The target was acyl-coenzyme A thioesterase 13 from Mesangiospermae.

Target sequence: MDDSKIQESRRSLEGKSKGTMGTAVETSSSEGLQILQAHQGFFRCHFVVPDHLLDQHGNWHAGAIATLIDIVGAAAVYSIAGHAQASVDFTVSFFSTAKFQEEIEIEAKVVGGQGNLIAFVVEIIRKSSGELIAIGKQWTTTKPQARSSRL

Starting minibinder: STVRLDKVPRTLSEALLYFFEAIDQVPEARPALSSVLEAPLESEVAVRFSEDPNGVKSWRLRFEFRSLGGELIVAVADADDKGLDLKVTVS

All structures and binding effects here are model predictions, and experiments might show otherwise.

## Trial 1: E44I

The binder with E44I, in strand 2, was predicted to match the starting design. Glutamate had packed against target T91, whereas isoleucine only grazed target T91, V92 and S93, suggesting that the packing contributed little. The starting design remained the baseline, the best design so far and the parent of the next variant.

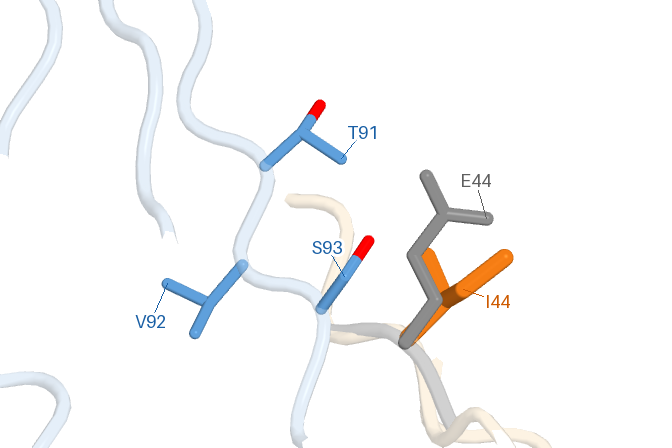
E44I beside target T91, V92 and S93, with the old side chain gray, the new one orange and target residues blue. Throughout, dashed lines are the polar contacts of just the one model drawn; the text follows the consensus of the predictions, so the two can differ.

## Trial 2: R30E

With R30E, in helix 2, predicted affinity was essentially unaltered. Arginine had hydrogen-bonded to target Q56, and glutamate did too, while also resting against it. Glutamine's neutral amide can both donate and accept hydrogen bonds, which may explain why either charge served. The baseline kept R30.

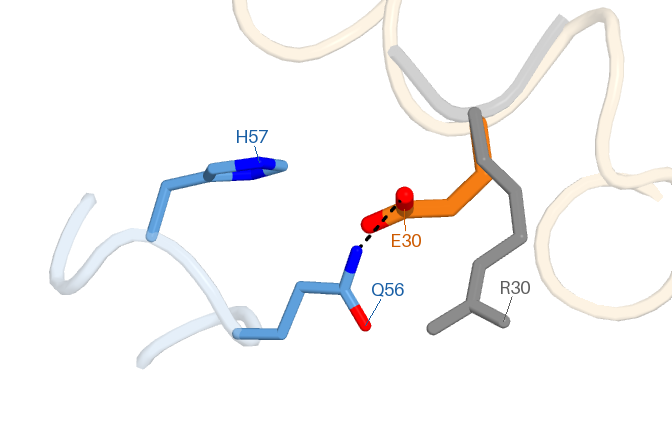
R30E with target Q56 and H57.

## Trial 3: L16M

The prediction for L16M, in helix 1, was a loss of binding. Leucine had nestled against target A66 and F90, but the methionine variant could not be placed reliably, leaving its contacts unknown. Branched leucine perhaps fitted this nonpolar patch better than a longer, more flexible chain. L16 stayed.

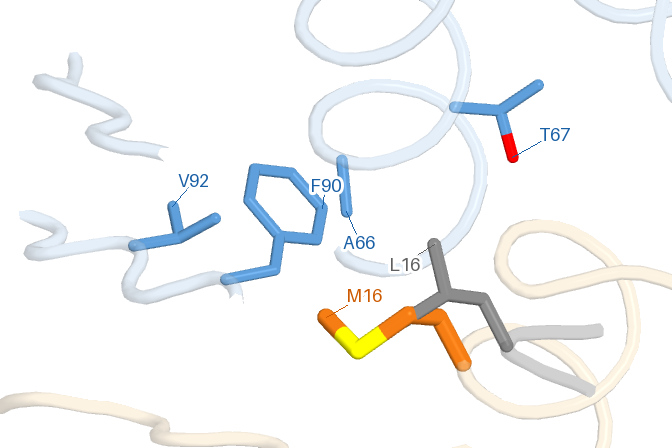
L16M with target A66, T67, F90 and V92.

## Trial 4: P40K

Modelled binding with the loop replacement P40K far surpassed that of the baseline. Proline had lain against target S96, while lysine reached target E131, packing against it and forming a salt bridge. Elsewhere, binder S34 gained hydrogen bonds to target D55 and N59, and binder E42 settled against target F95. The charge pair probably helped, and removing proline's backbone constraint may have let nearby residues adjust. This variant became the baseline.

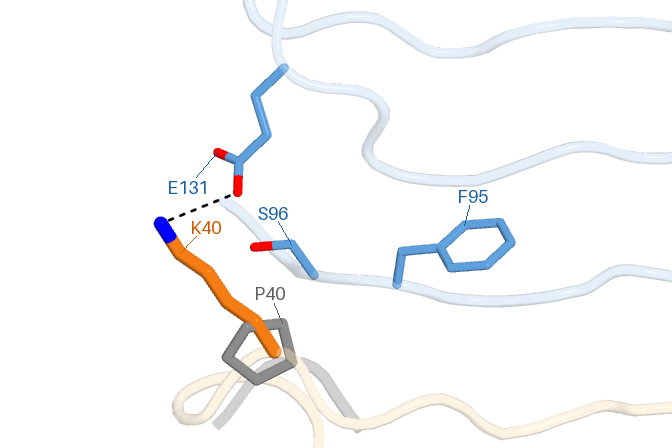
P40K with target F95, S96 and E131.

## Trial 5: K57L

With K57L, in strand 3, computed affinity decreased sharply. Lysine had made no lasting contact with the target, and the variant's position was uncertain, so contacts did not explain the loss. One possibility is that the charged residue supported the binder's own structure. The baseline kept K57.

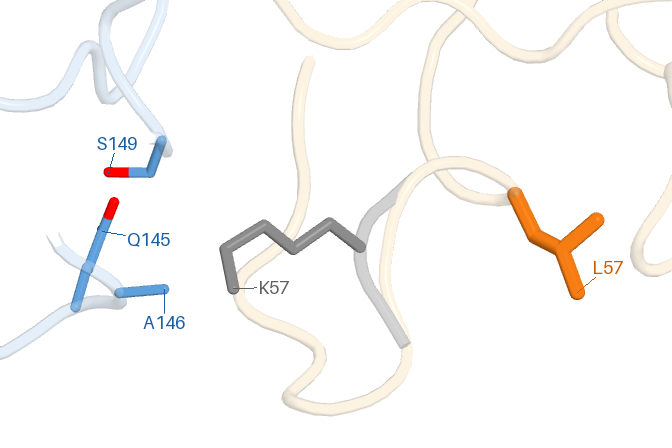
K57L laid onto the earlier design's pose, with target Q145, A146 and S149.

## Trial 6: F63L

The binder with F63L, in strand 3, was predicted to outbind the baseline by a wide margin. Phenylalanine had touched target F94, yet leucine made no consistent target contact, so no new interaction accounted for the gain. The smaller side chain may have eased crowding within the binder or at the interface. F63L was carried forward alongside P40K.

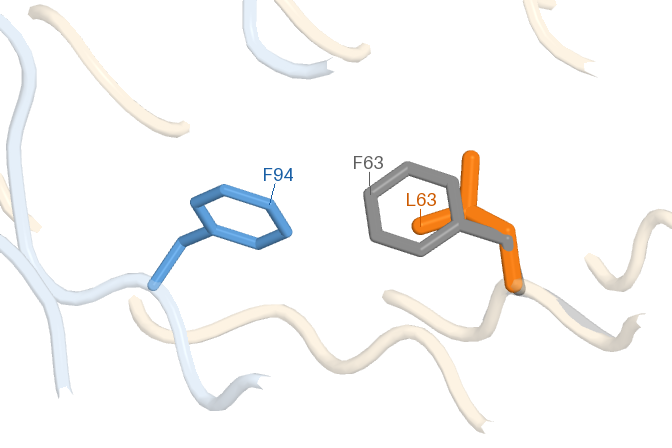
F63L with target F94.

## Trial 7: S43E

Predicted affinity with S43E, in strand 2, was severely compromised. The serine's backbone had hydrogen-bonded to that of target F94, as neighbouring strands do in a sheet, whereas glutamate held no stable contact. Binder V45 also lost its packing against target V92, and binder F49 its backbone bond to target V88, although binder E14 now met target V25. A larger, charged side chain may have unsettled the pairing along the strand. S43 stayed.

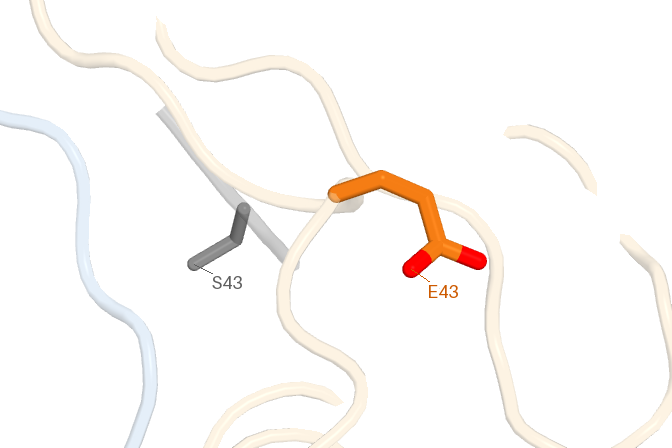
S43E with the old binder laid onto the new pose and no target residue near enough to draw.

## Trial 8: R60I

For R60I, in strand 3, the prediction was a loss of binding. Neither arginine nor isoleucine engaged the target steadily, but binder E38 lost its packing against target N59. Any effect was therefore probably indirect, and the replacement was dropped.

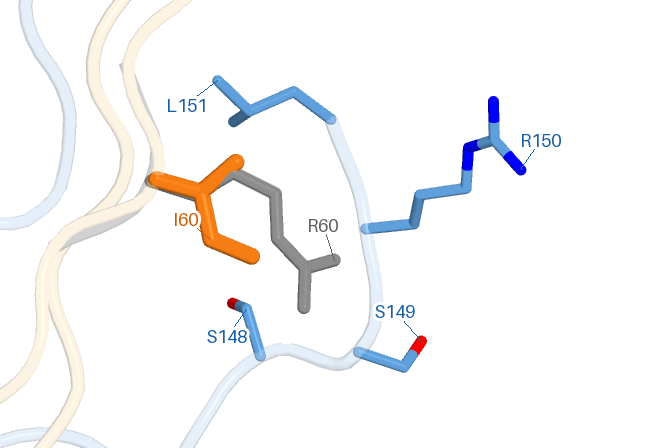
R60I with target S148, S149, R150 and L151.

## Trial 9: R60L

Computed binding by the R60L variant trailed that of the baseline. Leucine, like arginine, found no regular partner on the target, and a new contact between binder L37 and target S96 did not explain the decline. Since both nonpolar replacements fared worse, arginine's charge or length may have mattered. The baseline kept R60.

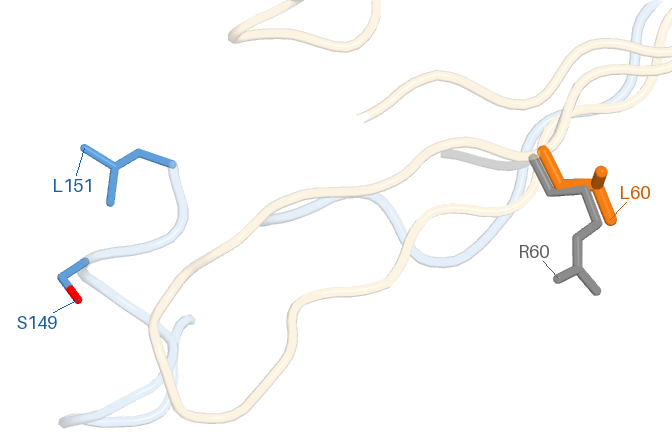
R60L with target S149 and L151.

## Trial 10: S43W

The binder with S43W, in strand 2, was predicted to fall far short of the baseline. Tryptophan preserved the backbone bond to target F94 and added packing against target A62 and F94. However, binder S34 lost its hydrogen bonds to target D55 and N59, and binder L37 came away from target F94. Together with S43E, this suggested that a large side chain here disrupted the surrounding interface, even when it made contacts of its own. Serine was retained.

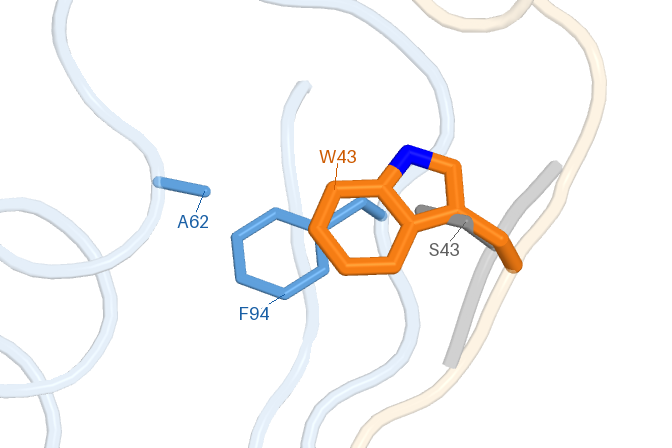
S43W with target A62 and F94.

## Trial 11: A46S

With A46S, in strand 2, expected affinity was about the same. Alanine and serine both only brushed target F90 and T91, so the added hydroxyl apparently had little to gain or disturb. The baseline kept A46.

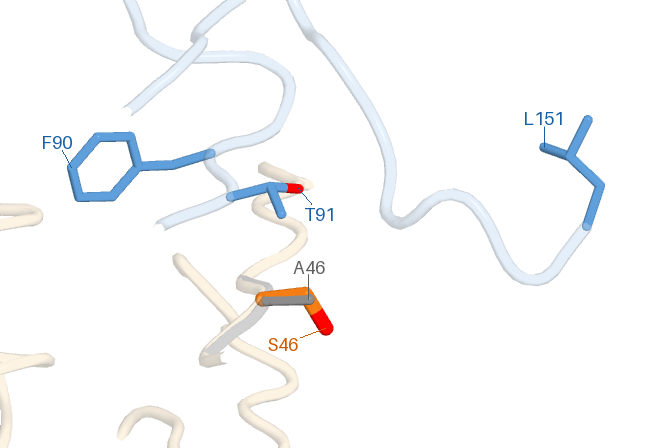
A46S with target F90, T91 and L151.

## Trial 12: V45L

The prediction for V45L, in strand 2, was a gain in binding. Valine had packed against target V92 and F94 and formed a backbone bond with V92. Leucine kept only the V92 interactions, but its neighbours adjusted. Binder L37 gained packing against target S96, binder S43 did so against target F94, and binder E44 hydrogen-bonded to target S93. Meanwhile, binder E44 and F49 lost their packing against target T91 and S87, respectively. The extra carbon may have seated the strand more favorably overall. V45L joined the baseline.

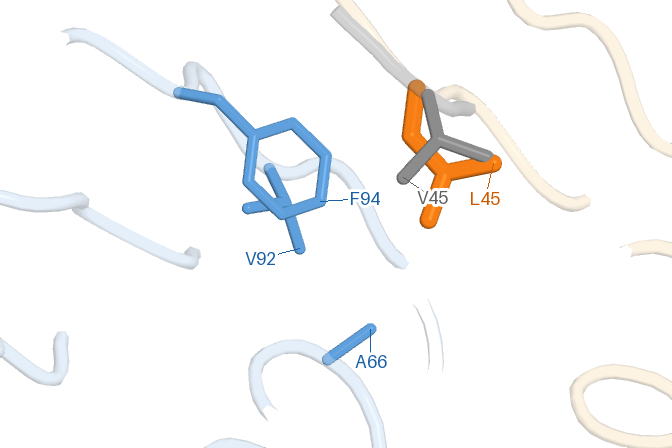
V45L with target A66, V92 and F94.

## Trial 13: F49E

Modelled binding with F49E, in strand 2, resembled that of the baseline. Glutamate kept the backbone bond to target V88 and added packing and a hydrogen bond with target S87. Binder E51 also engaged target P144 and Q145, and binder R60 met target L151. These gains may have been offset as binder L16 and L37 parted from target F90 and S96, respectively. F49 stayed.

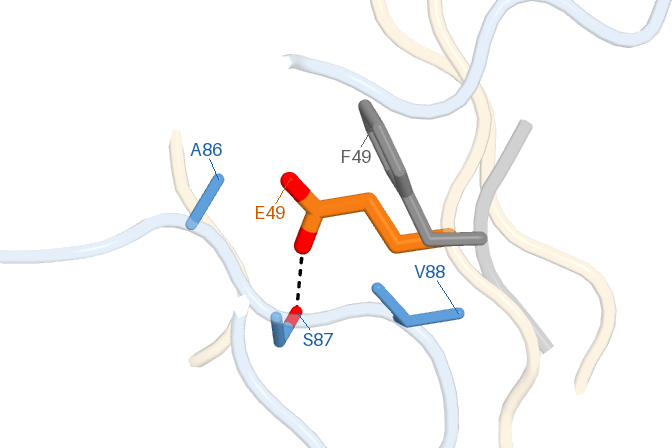
F49E with target A86, S87 and V88.

## Trial 14: E44R

With E44R, in strand 2, predicted affinity was maintained. Glutamate had rested against target S93 and hydrogen-bonded to it, whereas arginine only skimmed target V92 and S93. As with E44I, giving up the glutamate's contacts seemed to cost little. The baseline kept E44.

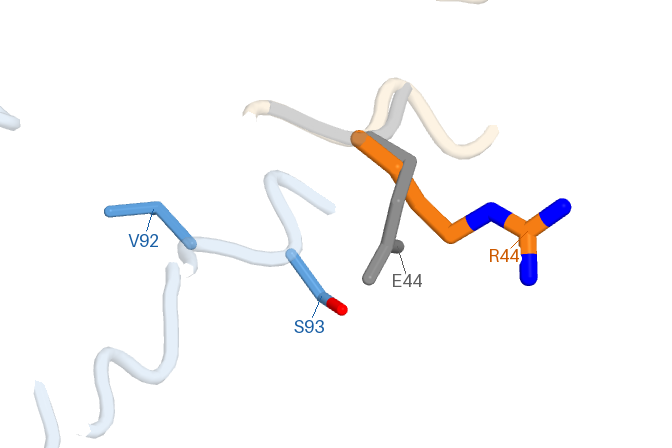
E44R with target V92 and S93.

## Trial 15: L12I

The binder with L12I, in helix 1, was expected to match the baseline. Leucine had packed against target D70 and F90. Isoleucine kept only the F90 contact, while binder L45 gained one with target F94. Either isomer apparently supplied enough nonpolar surface, and L12 was retained.

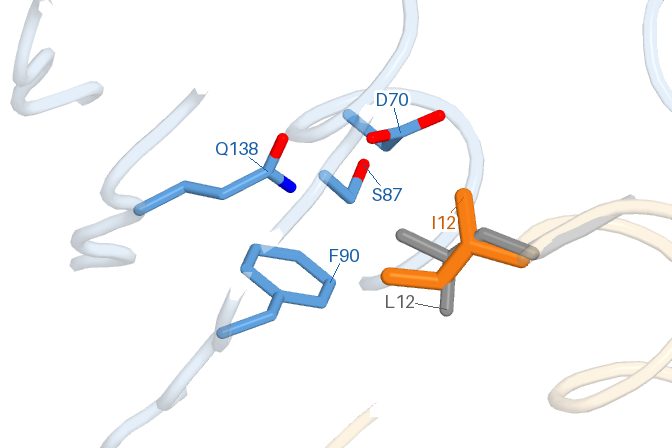
L12I with target D70, S87, F90 and Q138.

## The final design and the target's preferences

The best design carried P40K, F63L and V45L. It was predicted to bind far better than the start, with a confidently modelled interface.

Final sequence: STVRLDKVPRTLSEALLYFFEAIDQVPEARPALSSVLEAKLESELAVRFSEDPNGVKSWRLRLEFRSLGGELIVAVADADDKGLDLKVTVS

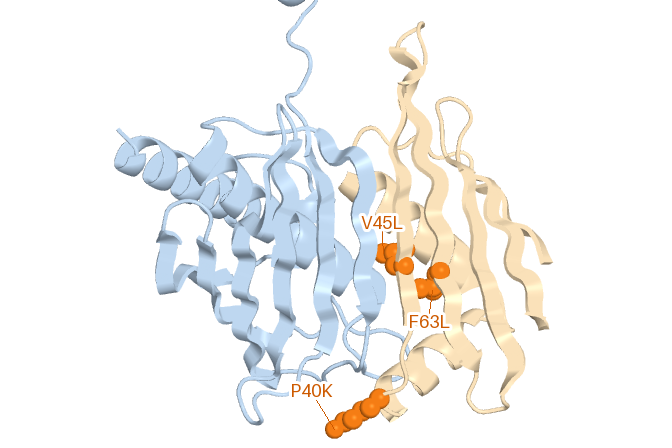
The final complex, with the target pale blue, the binder pale orange and side chains that differ from the start as orange spheres.

The predictions favored a binder strand paired with the target's, with backbone bonds from binder positions 43, 45, 47 and 49 to target F94, V92, F90 and V88, respectively. Along the binder strand, they preferred small serine at 43 and leucine over valine at 45, while positions 44, 46 and 49 tolerated the replacements tried.

In the binder's helices, nonpolar L12, L16, L17, F20 and L37 covered target residues including V25, A62, A66, F90 and F94. Leucine or isoleucine served at 12, but leucine was preferred to methionine at 16. Polar binder residues D24, R30, S34 and E38 met the target loop spanning D55 to H61, with either charge accepted at 30, and E38 also formed a salt bridge with target K99. Beyond the helices, the predictions favored lysine at binder position 40, paired with target E131 despite the nearby positive charge of target R126, and leucine over phenylalanine at binder position 63.

The predictions argued against large side chains at binder position 43 and against aliphatic replacements for binder K57 or R60, even though neither of those basic residues held a steady target contact in the final design.